Scientist: A helical glutamate stands out in this site, with a cluster of antibody side chains hydrogen bonding to it in the starting model. The target is a PIN domain-containing protein from Bacillales, and the binder is an antibody Fv.

Target sequence: MAERKSGEMKQYTIDTNVLRYKANSKAEPSHKKAAKLFWKQVIQEIQDGEAIIGVPQEVIRELKFQSSTLSPKENEHISDLLEPCQEVLPDLANINIEHKIREMSAYVRSEFTTVVDERKMEYPAVADSRILHAAYYSDSVLVTSNIKEFLLYPLLFDDWNRLYDLLNKEYVNIPTELYQEIHKDPFFKSLLSDFHGLNQAIEDNEQPDT

Starting design: VH: EVQLQQSGPELVKPGASVKMSCKASGYTSPNENMHWVKQKPGQGLEWIGYINLAFGTTKYNEKFKGKATLTSDKSSSTAYMELSSLTSEDSAVYYCARAVNGIYWGQGTLVTVSA VL: DIVMTQSPATLSVTPGDRVSLSCRASQSIRKFLHWYRQKSHESPRLLIKYASQLESGIPSRFSGSGSGSDFTLSINSVEPEDVGVYYCQNLKKYPRTFGSGTKLEIK

The predicted pose of the binder on its target:
Amino acid sequence: MAERKSGEMKQYTIDTNVLRYKANSKAEPSHKKAAKLFWKQVIQEIQDGEAIIGVPQEVIRELKFQSSTLSPKENEHISDLLEPCQEVLPDLANINIEHKIREMSAYVRSEFTTVVDERKMEYPAVADSRILHAAYYSDSVLVTSNIKEFLLYPLLFDDWNRLYDLLNKEYVNIPTELYQEIHKDPFFKSLLSDFHGLNQAIEDNEQPDT
Amino acid sequence: EVQLQQSGPELVKPGASVKMSCKASGYTSPNENMHWVKQKPGQGLEWIGYINLAFGTTKYNEKFKGKATLTSDKSSSTAYMELSSLTSEDSAVYYCARAVNGIYWGQGTLVTVSA
Amino acid sequence: DIVMTQSPATLSVTPGDRVSLSCRASQSIRKFLHWYRQKSHESPRLLIKYASQLESGIPSRFSGSGSGSDFTLSINSVEPEDVGVYYCQNLKKYPRTFGSGTKLEIK
Repeated sequence: MAERKSGEMKQYTIDTNVLRYKANSKAEPSHKKAAKLFWKQVIQEIQDGEAIIGVPQEVIRELKFQSSTLSPKENEHISDLLEPCQEVLPDLANINIEHKIREMSAYVRSEFTTVVDERKMEYPAVADSRILHAAYYSDSVLVTSNIKEFLLYPLLFDDWNRLYDLLNKEYVNIPTELYQEIHKDPFFKSLLSDFHGLNQAIEDNEQPDT
Repeated sequence: EVQLQQSGPELVKPGASVKMSCKASGYTSPNENMHWVKQKPGQGLEWIGYINLAFGTTKYNEKFKGKATLTSDKSSSTAYMELSSLTSEDSAVYYCARAVNGIYWGQGTLVTVSA
Repeated sequence: DIVMTQSPATLSVTPGDRVSLSCRASQSIRKFLHWYRQKSHESPRLLIKYASQLESGIPSRFSGSGSGSDFTLSINSVEPEDVGVYYCQNLKKYPRTFGSGTKLEIK
């Protein structure tokens, strides 16, 4: 497992709670403090030209749905936080890839005792699968408070520090022995190969007609 | 590729109101804030405020509260600015801009207030 | 409100000259400053983000420096197409105030 290169432009992909915990005056104080620290760090990285933030289309849909139930001040704060966010990560809406993500998660959850930092892998909902895919497609560090829903994410890469736990302020990595055990499994290899093939097909179809 | 198309020039009388538009097309950004900027003839740039095209939230420069009203139409990705109680001080070019660091500017709407 | 003060108001130069434009903020804005150029009868165009980051598609003869309250836009070798008015903008606080501008002319 290779370490992520220092000094390259880092892309962060954020979920809805990364915004909500910062903006919500009623958020649990430790959650709000964690979000505040993350935003301070990433804004400094953006200012220094070292990072960009992508927001999945699914997160934008969630924010739009929630906007009618949030206070005007909370909505304003979210609008302010989105100013430095440079990219909408496309909603690929690919049912085959969403199914593959959930299939891989279910297989790993069923066949391996995947407990990382006392959190057992969960089966992701459709919304979580879309967020995970957007992060993967953009080669991102995925930032979330819902680690167990995204424990498949680091298994999709051959480097580490891909999944960042907002609340505990640390990267979550699959222990090396467990990572190797899962990646040696013939059926997981087959699922991962299918996953890569499906993503390559999307990239081929999205070349511009110029 | 984001494009911002603004409505055409306006010639209006003192005391009247005017409503101008800015239509966004192309790729969207998570930053859906549409900013408005005033430029009087031969003068500099003055920030008016923004409206979030997704959520409808607004933020105003205090100087323009009561003068400018920002609204939007989500279905057409169009932002509107209404200027009320017009005086000669309101004669200017008004720009919309996407706040992806000011990367995309509309072509401007000239407002001339003349008796 | 943060007041942005630009100097000089007008700068007349010969093509090939190296020039520096100054922008001062009334309080620290760290690196939260953008530079724009506005050519006659055109909309402003972003040149420099966050004090020093060159925008894509802008020639490398443009550079920005500074942090806190004192900022400089430099043009290594002025070309005739660089004529226009240059503005700095505060990105630290609302309102997002602009400087008064520096007009760059060719002799």

Colleague: That glutamate is E83. Numbering is sequential along each chain; binder residues carry VH or VL, and the rest are the target's. All structures and binding effects here are computed, and only experiments could confirm them.

Scientist: The first candidate changes VH with N to S at position 31, A to L at position 54 and N to V at position 101. What happens?

Colleague: It is predicted to bind better and becomes the working design. VH S31, in CDR-H1, stays against L82 and E83 but lacks the asparagine's hydrogen bond to E83. VH L54, in CDR-H2, rests on K64 as alanine does. In CDR-H3, the backbones of VH V100 and VH V101 now hydrogen bond to E83. That may help satisfy the carboxylate, though no single substitution can take the credit.

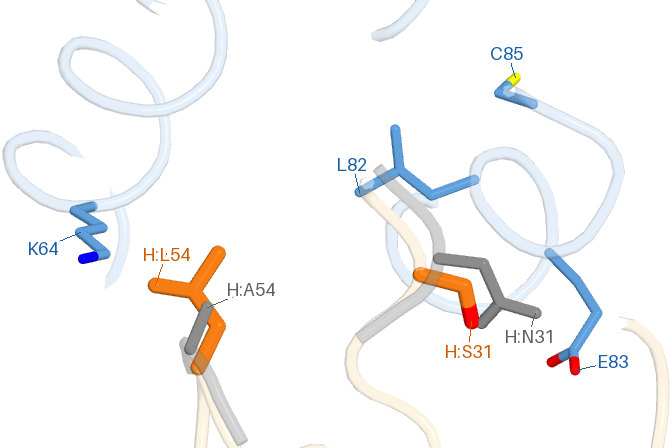
VH N to S at position 31 and A to L at position 54, with old side chains gray, new ones orange, and target K64, L82, E83 and C85 blue. Throughout, dashed lines are the polar contacts of just the one model drawn; the text follows the consensus of the predictions, so the two can differ.

Scientist: What about T to I at position 28, P to L at position 30 and S to E at position 31, all in VH?

Colleague: That ranks lower, so it is set aside. VH P30 nestles against V55, I60, C85, Q86 and E87, whereas leucine only grazes E87. VH E31 loses the close fit to L82 and E83, and VH position 28 remains peripheral. Losing proline's shape or bringing an acid near E83 could each be costly.

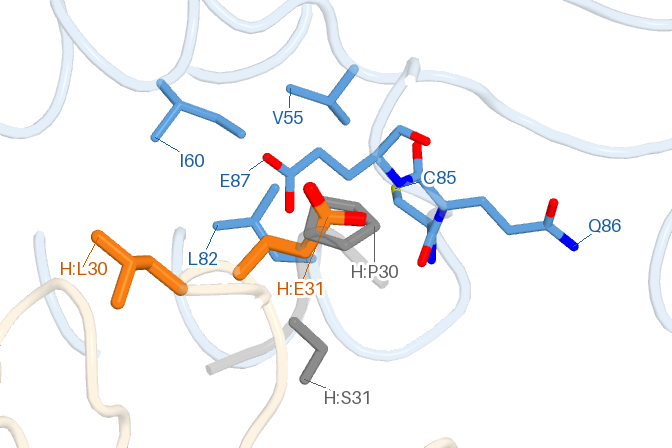
VH P to L at position 30 and S to E at position 31 near target V55, I60, L82 and E87, with the old binder laid onto the new pose.

Scientist: And K to R at position 59 of VH?

Colleague: Predicted binding is essentially unchanged, and lysine stays. Either residue lies against E76 and forms salt bridges with E76 and D80, suggesting that both positive side chains suit this acidic patch.

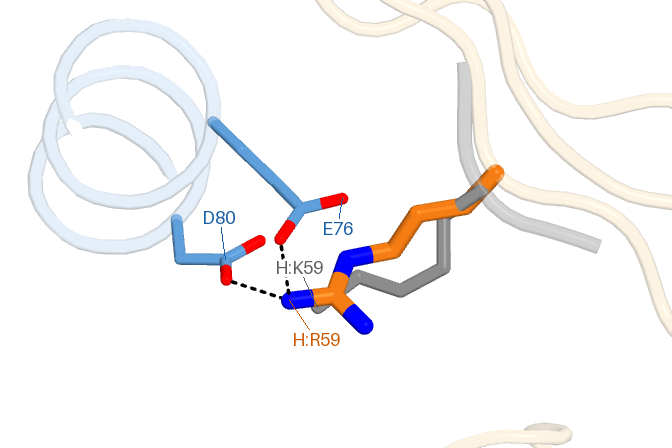
VH K to R at position 59, beside target E76 and D80.

Scientist: Suppose VH takes T to V at position 28, Y to M at position 50 and V to T at position 100.

Colleague: The combination is predicted to weaken binding and is dropped. VH Y50 hydrogen bonds to S79 and D80, while methionine, with no hydroxyl, merely brushes D80. VH T100 loses valine's packing and backbone hydrogen bond with E83, and VH V28 gives up a faint contact with E87. The lost hydrogen bonds are plausible causes, but the effects are entangled.

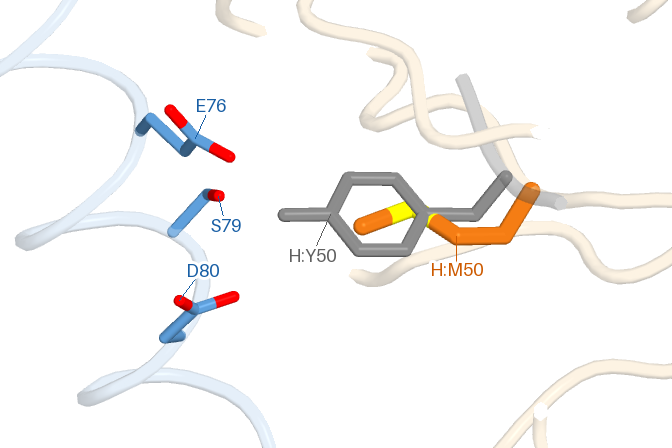
VH Y to M at position 50, with target E76, S79 and D80.

Scientist: How does T to W at position 28 of VH fare alone?

Colleague: It ranks about level with the working design, which keeps threonine. Threonine hardly reaches E87, and tryptophan finds no lasting partner. VH S29 gains a hydrogen bond to E87 while VH P30 leaves V55, I60 and C85, so gains and losses may cancel.

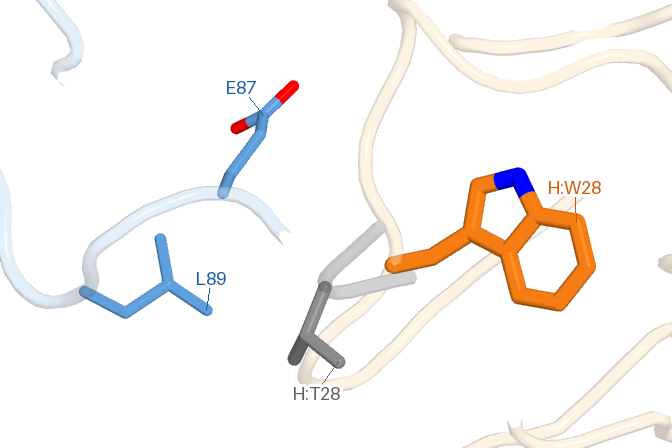
VH T to W at position 28, with target E87 and L89.

Scientist: Next is F to Y at position 55 of VH, with F to N at position 32 and Q to H at position 53 of VL.

Colleague: This candidate is predicted to bind far more weakly and is discarded. VH Y55 keeps S67 and N75 but loses L63, I78 and S79, perhaps because a hydroxyl suits that partly nonpolar surface poorly. VL N32 gains a hydrogen bond to Q47 but gives up the ring's contact with I43. VL H53 touches M9 and G49 in place of hydrogen bonding to the backbone of I46 and Q47. Any of these could contribute.

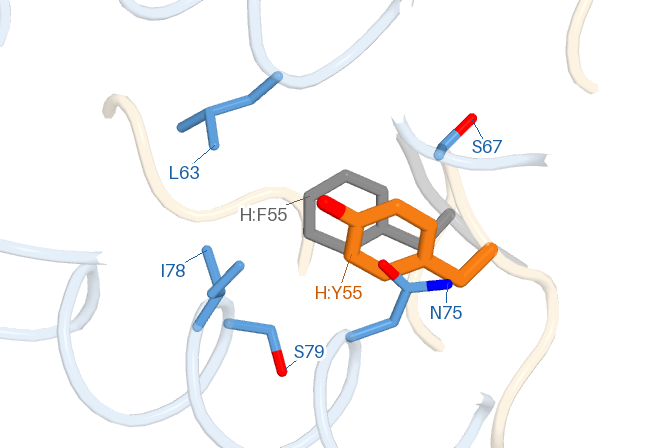
VH F to Y at position 55, among target L63, S67, N75, I78 and S79.

Scientist: What does Q to Y at position 53 of VL do?

Colleague: It is predicted to bind worse, so glutamine remains in CDR-L2. Tyrosine leans on G49 without the hydrogen bonds to the I46 and Q47 backbone, and VH V101 also loses its bond to E83. A flexible amide seems better able than a ring to reach those backbone groups.

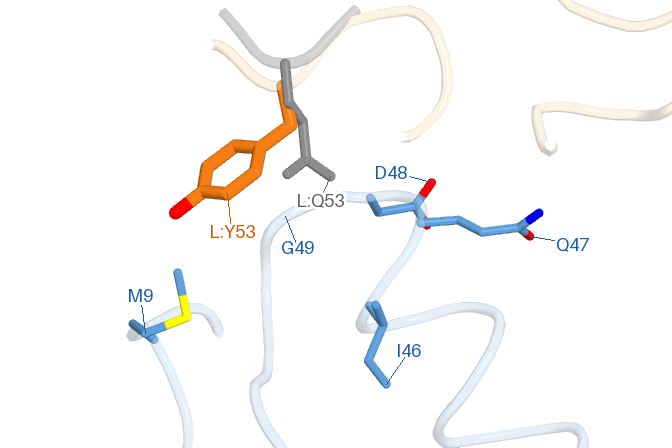
VL Q to Y at position 53, near target I46, Q47 and G49.

Scientist: Consider S to T at position 31 and N to R at position 33 of VH, plus R to Y at position 30 of VL.

Colleague: It ranks far lower and goes no further. The modelled complex is too uncertain for its contacts to be read. In the working design, VH S31 touches L82 and E83, VL R30 skims Q44 and Q47, and VH N33 hydrogen bonds to E83 and the S79 backbone. Arginine might be too long to replace that asparagine, but this is conjecture.

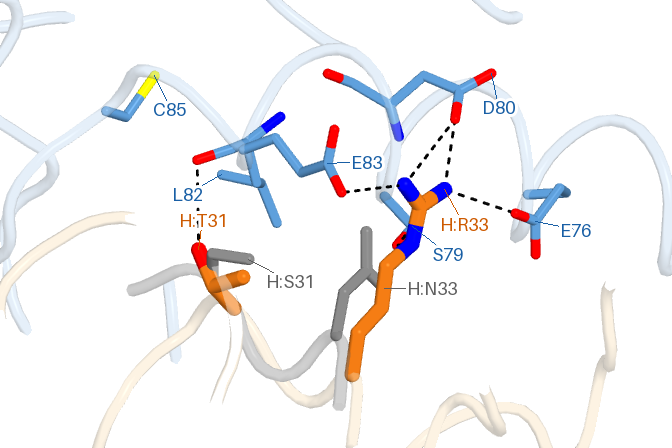
VH N to R at position 33 and S to T at position 31, with target S79, D80, L82 and E83.

Scientist: And Y to T at position 50 of VH?

Colleague: That is predicted to weaken binding, so tyrosine is retained. Threonine appears too short to reach S79 and D80, and those hydrogen bonds vanish. So do the bonds from VH N33 to the S79 backbone and from the VH V100 backbone to E83, suggesting that the tyrosine also supports its neighbours.

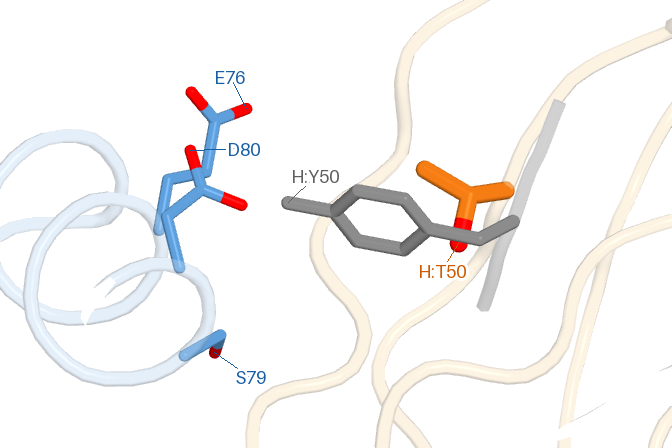
VH Y to T at position 50, with target E76, S79 and D80.

Scientist: How about K to L at position 31 of VL?

Colleague: The ranking hardly moves, and the working design stands. Leucine preserves this CDR-L1 contact with Q47 but cannot form lysine's salt bridge with D48. That bridge apparently adds little.

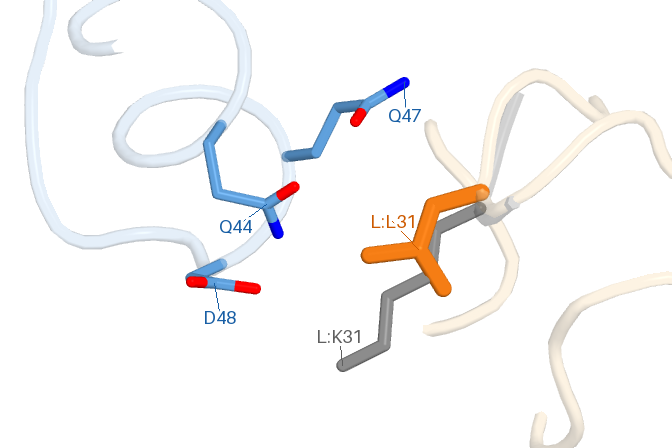
VL K to L at position 31, beside target Q44, Q47 and D48.

Scientist: What follows from F to L at position 55 of VH?

Colleague: It is predicted to bind more tightly and is carried forward. Leucine keeps L63, N75 and I78 while releasing S67 and S79. Nearby, VH L54 reaches I60 and VH T57 reaches E76, although VH P30 trades I60 for V88 and VH V101 loses its bond to E83. A smaller, still nonpolar side chain may let CDR-H2 settle more comfortably against the helices.

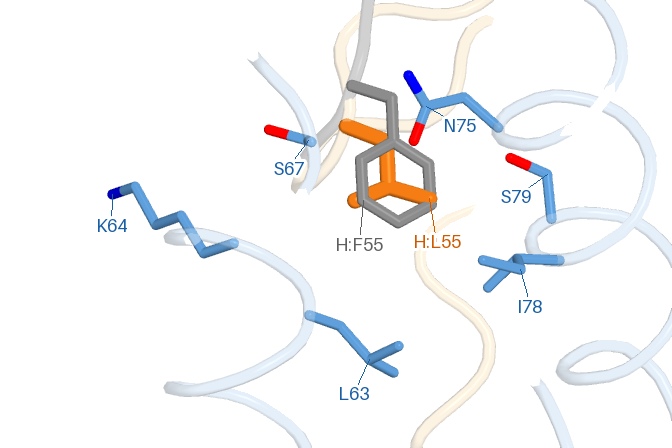
VH F to L at position 55, among target L63, S67, N75, I78 and S79.

Scientist: Then S to F at position 31 of VH?

Colleague: This ranks higher and becomes the working design. Serine's hydrogen bond and packing with E83 give way to a ring lying against V55, I60, L82, C85, Q86 and E87. VH P30 cedes V55, C85 and Q86, while VH Y27 gains a hydrogen bond to E87 and contact with L89. Phenylalanine probably covers this hydrophobic patch more fully than the neighbouring proline can.

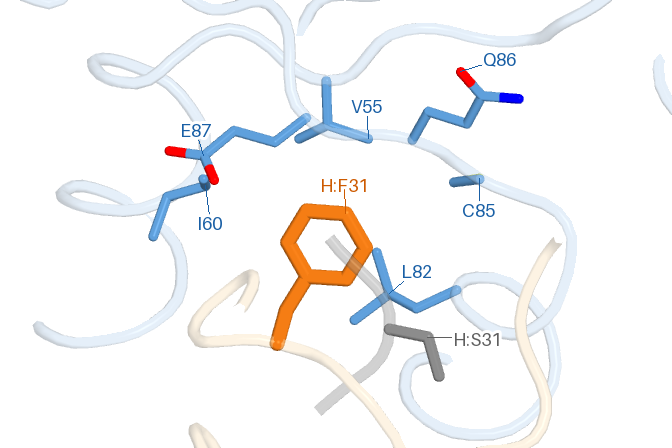
VH S to F at position 31 among target V55, I60, L82, C85, Q86 and E87, with the old binder laid onto the new pose.

Scientist: What of K to Q at position 31 of VL?

Colleague: It is predicted to bind about equally well, so lysine stays. Glutamine still meets Q47 and exchanges the D48 salt bridge for a hydrogen bond to Q44. As with leucine, the charge seems dispensable.

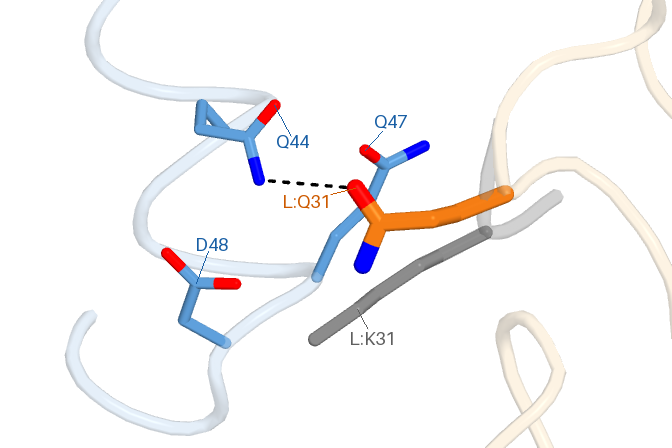
VL K to Q at position 31, beside target Q44, Q47 and D48.

Scientist: Take F to W at position 31 and L to Q at position 54 of VH, with Q to Y at position 53 of VL.

Colleague: Together they are predicted to bind far worse, and none is kept. No reliable arrangement emerges, so the new contacts are unknown. Tryptophan might crowd the patch that VH F31 fills, and glutamine puts a polar group where VH L54 meets I60 and K64. The VL substitution already ranks lower alone on an earlier design, but its share here is unclear.

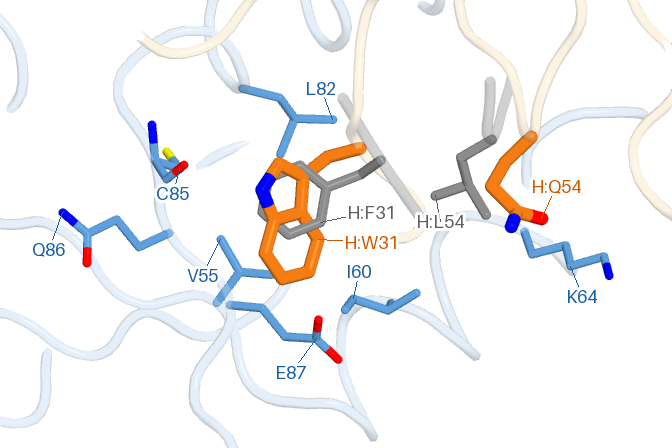
VH F to W at position 31 and L to Q at position 54 near target V55, I60, K64 and L82, with the candidate laid onto the earlier design's pose.

Scientist: And Y to F at position 94 of VL?

Colleague: It ranks much the same and is not adopted. This CDR-L3 ring still rests on D80 without its hydrogen bond, and VH V100 gains contact with E83. The hydroxyl looks optional.

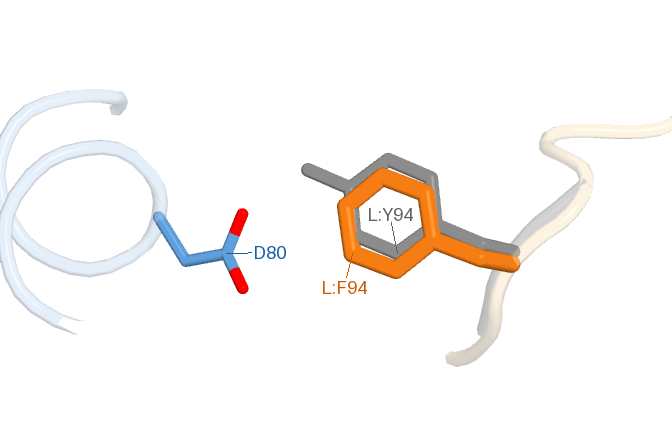
VL Y to F at position 94, beside target D80.

Scientist: How does L to V at position 54 of VH fare?

Colleague: It is predicted to bind much more weakly, so leucine stays. The shorter valine keeps K64 but misses I60. VH F31 also loses V55, and VL R30 loses a hydrogen bond to Q44. Leucine's reach may complete the hydrophobic packing around I60, though new hydrogen bonds appear elsewhere and the contacts only partly explain so large a drop.

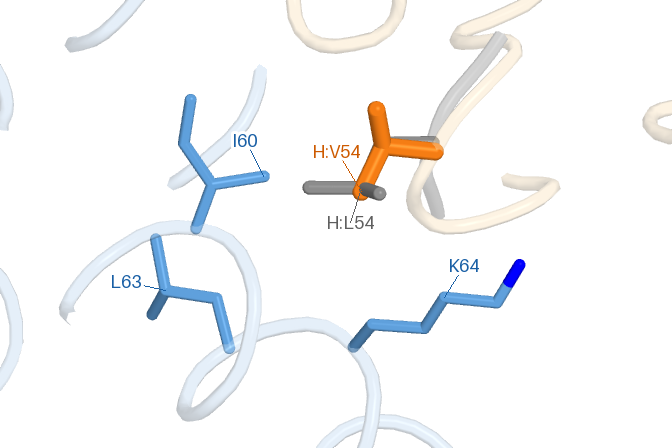
VH L to V at position 54, with target I60, L63 and K64.

Scientist: Which design ranks highest overall?

Colleague: The one carrying VH F31, VH L54, VH L55 and VH V101, with VL unchanged. It is predicted to bind far better than the start, and its interface is modelled with confidence.

Final design: VH: EVQLQQSGPELVKPGASVKMSCKASGYTSPFENMHWVKQKPGQGLEWIGYINLLLGTTKYNEKFKGKATLTSDKSSSTAYMELSSLTSEDSAVYYCARAVVGIYWGQGTLVTVSA VL: DIVMTQSPATLSVTPGDRVSLSCRASQSIRKFLHWYRQKSHESPRLLIKYASQLESGIPSRFSGSGSGSDFTLSINSVEPEDVGVYYCQNLKKYPRTFGSGTKLEIK

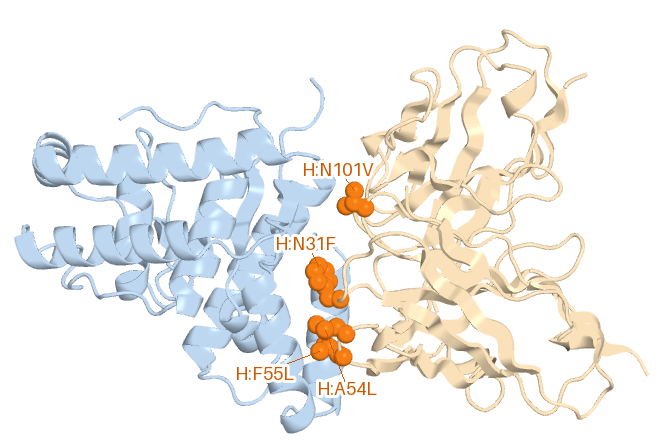
The whole final complex, with the target pale blue, the binder pale orange and side chains that differ from the start as orange spheres.

Scientist: So what does this target want from a binder?

Colleague: The predictions favor nonpolar side chains of well-matched size: VH F31 on the patch around V55, I60 and L82, VH L54 reaching I60 and K64, and VH L55 against I78. They also favor keeping the polar network, with VH N33 and VH H35 bonding to E83, VH Y50 reaching S79 and D80, and lysine or arginine at VH position 59 facing E76 and D80. VL F32 and VL Y50 supply rings around Q47, and VL Q53 offers an amide to the nearby backbone.

VH position 28 and VL positions 31 and 94 tolerate the single substitutions tried, without predicted gain. The predictions disfavor shortening VH Y50, valine at VH position 54 and a ring at VL position 53. Replacing VH P30, VH N33 or VL F32, or enlarging VH F31, also looks risky, though that evidence comes only from combined substitutions.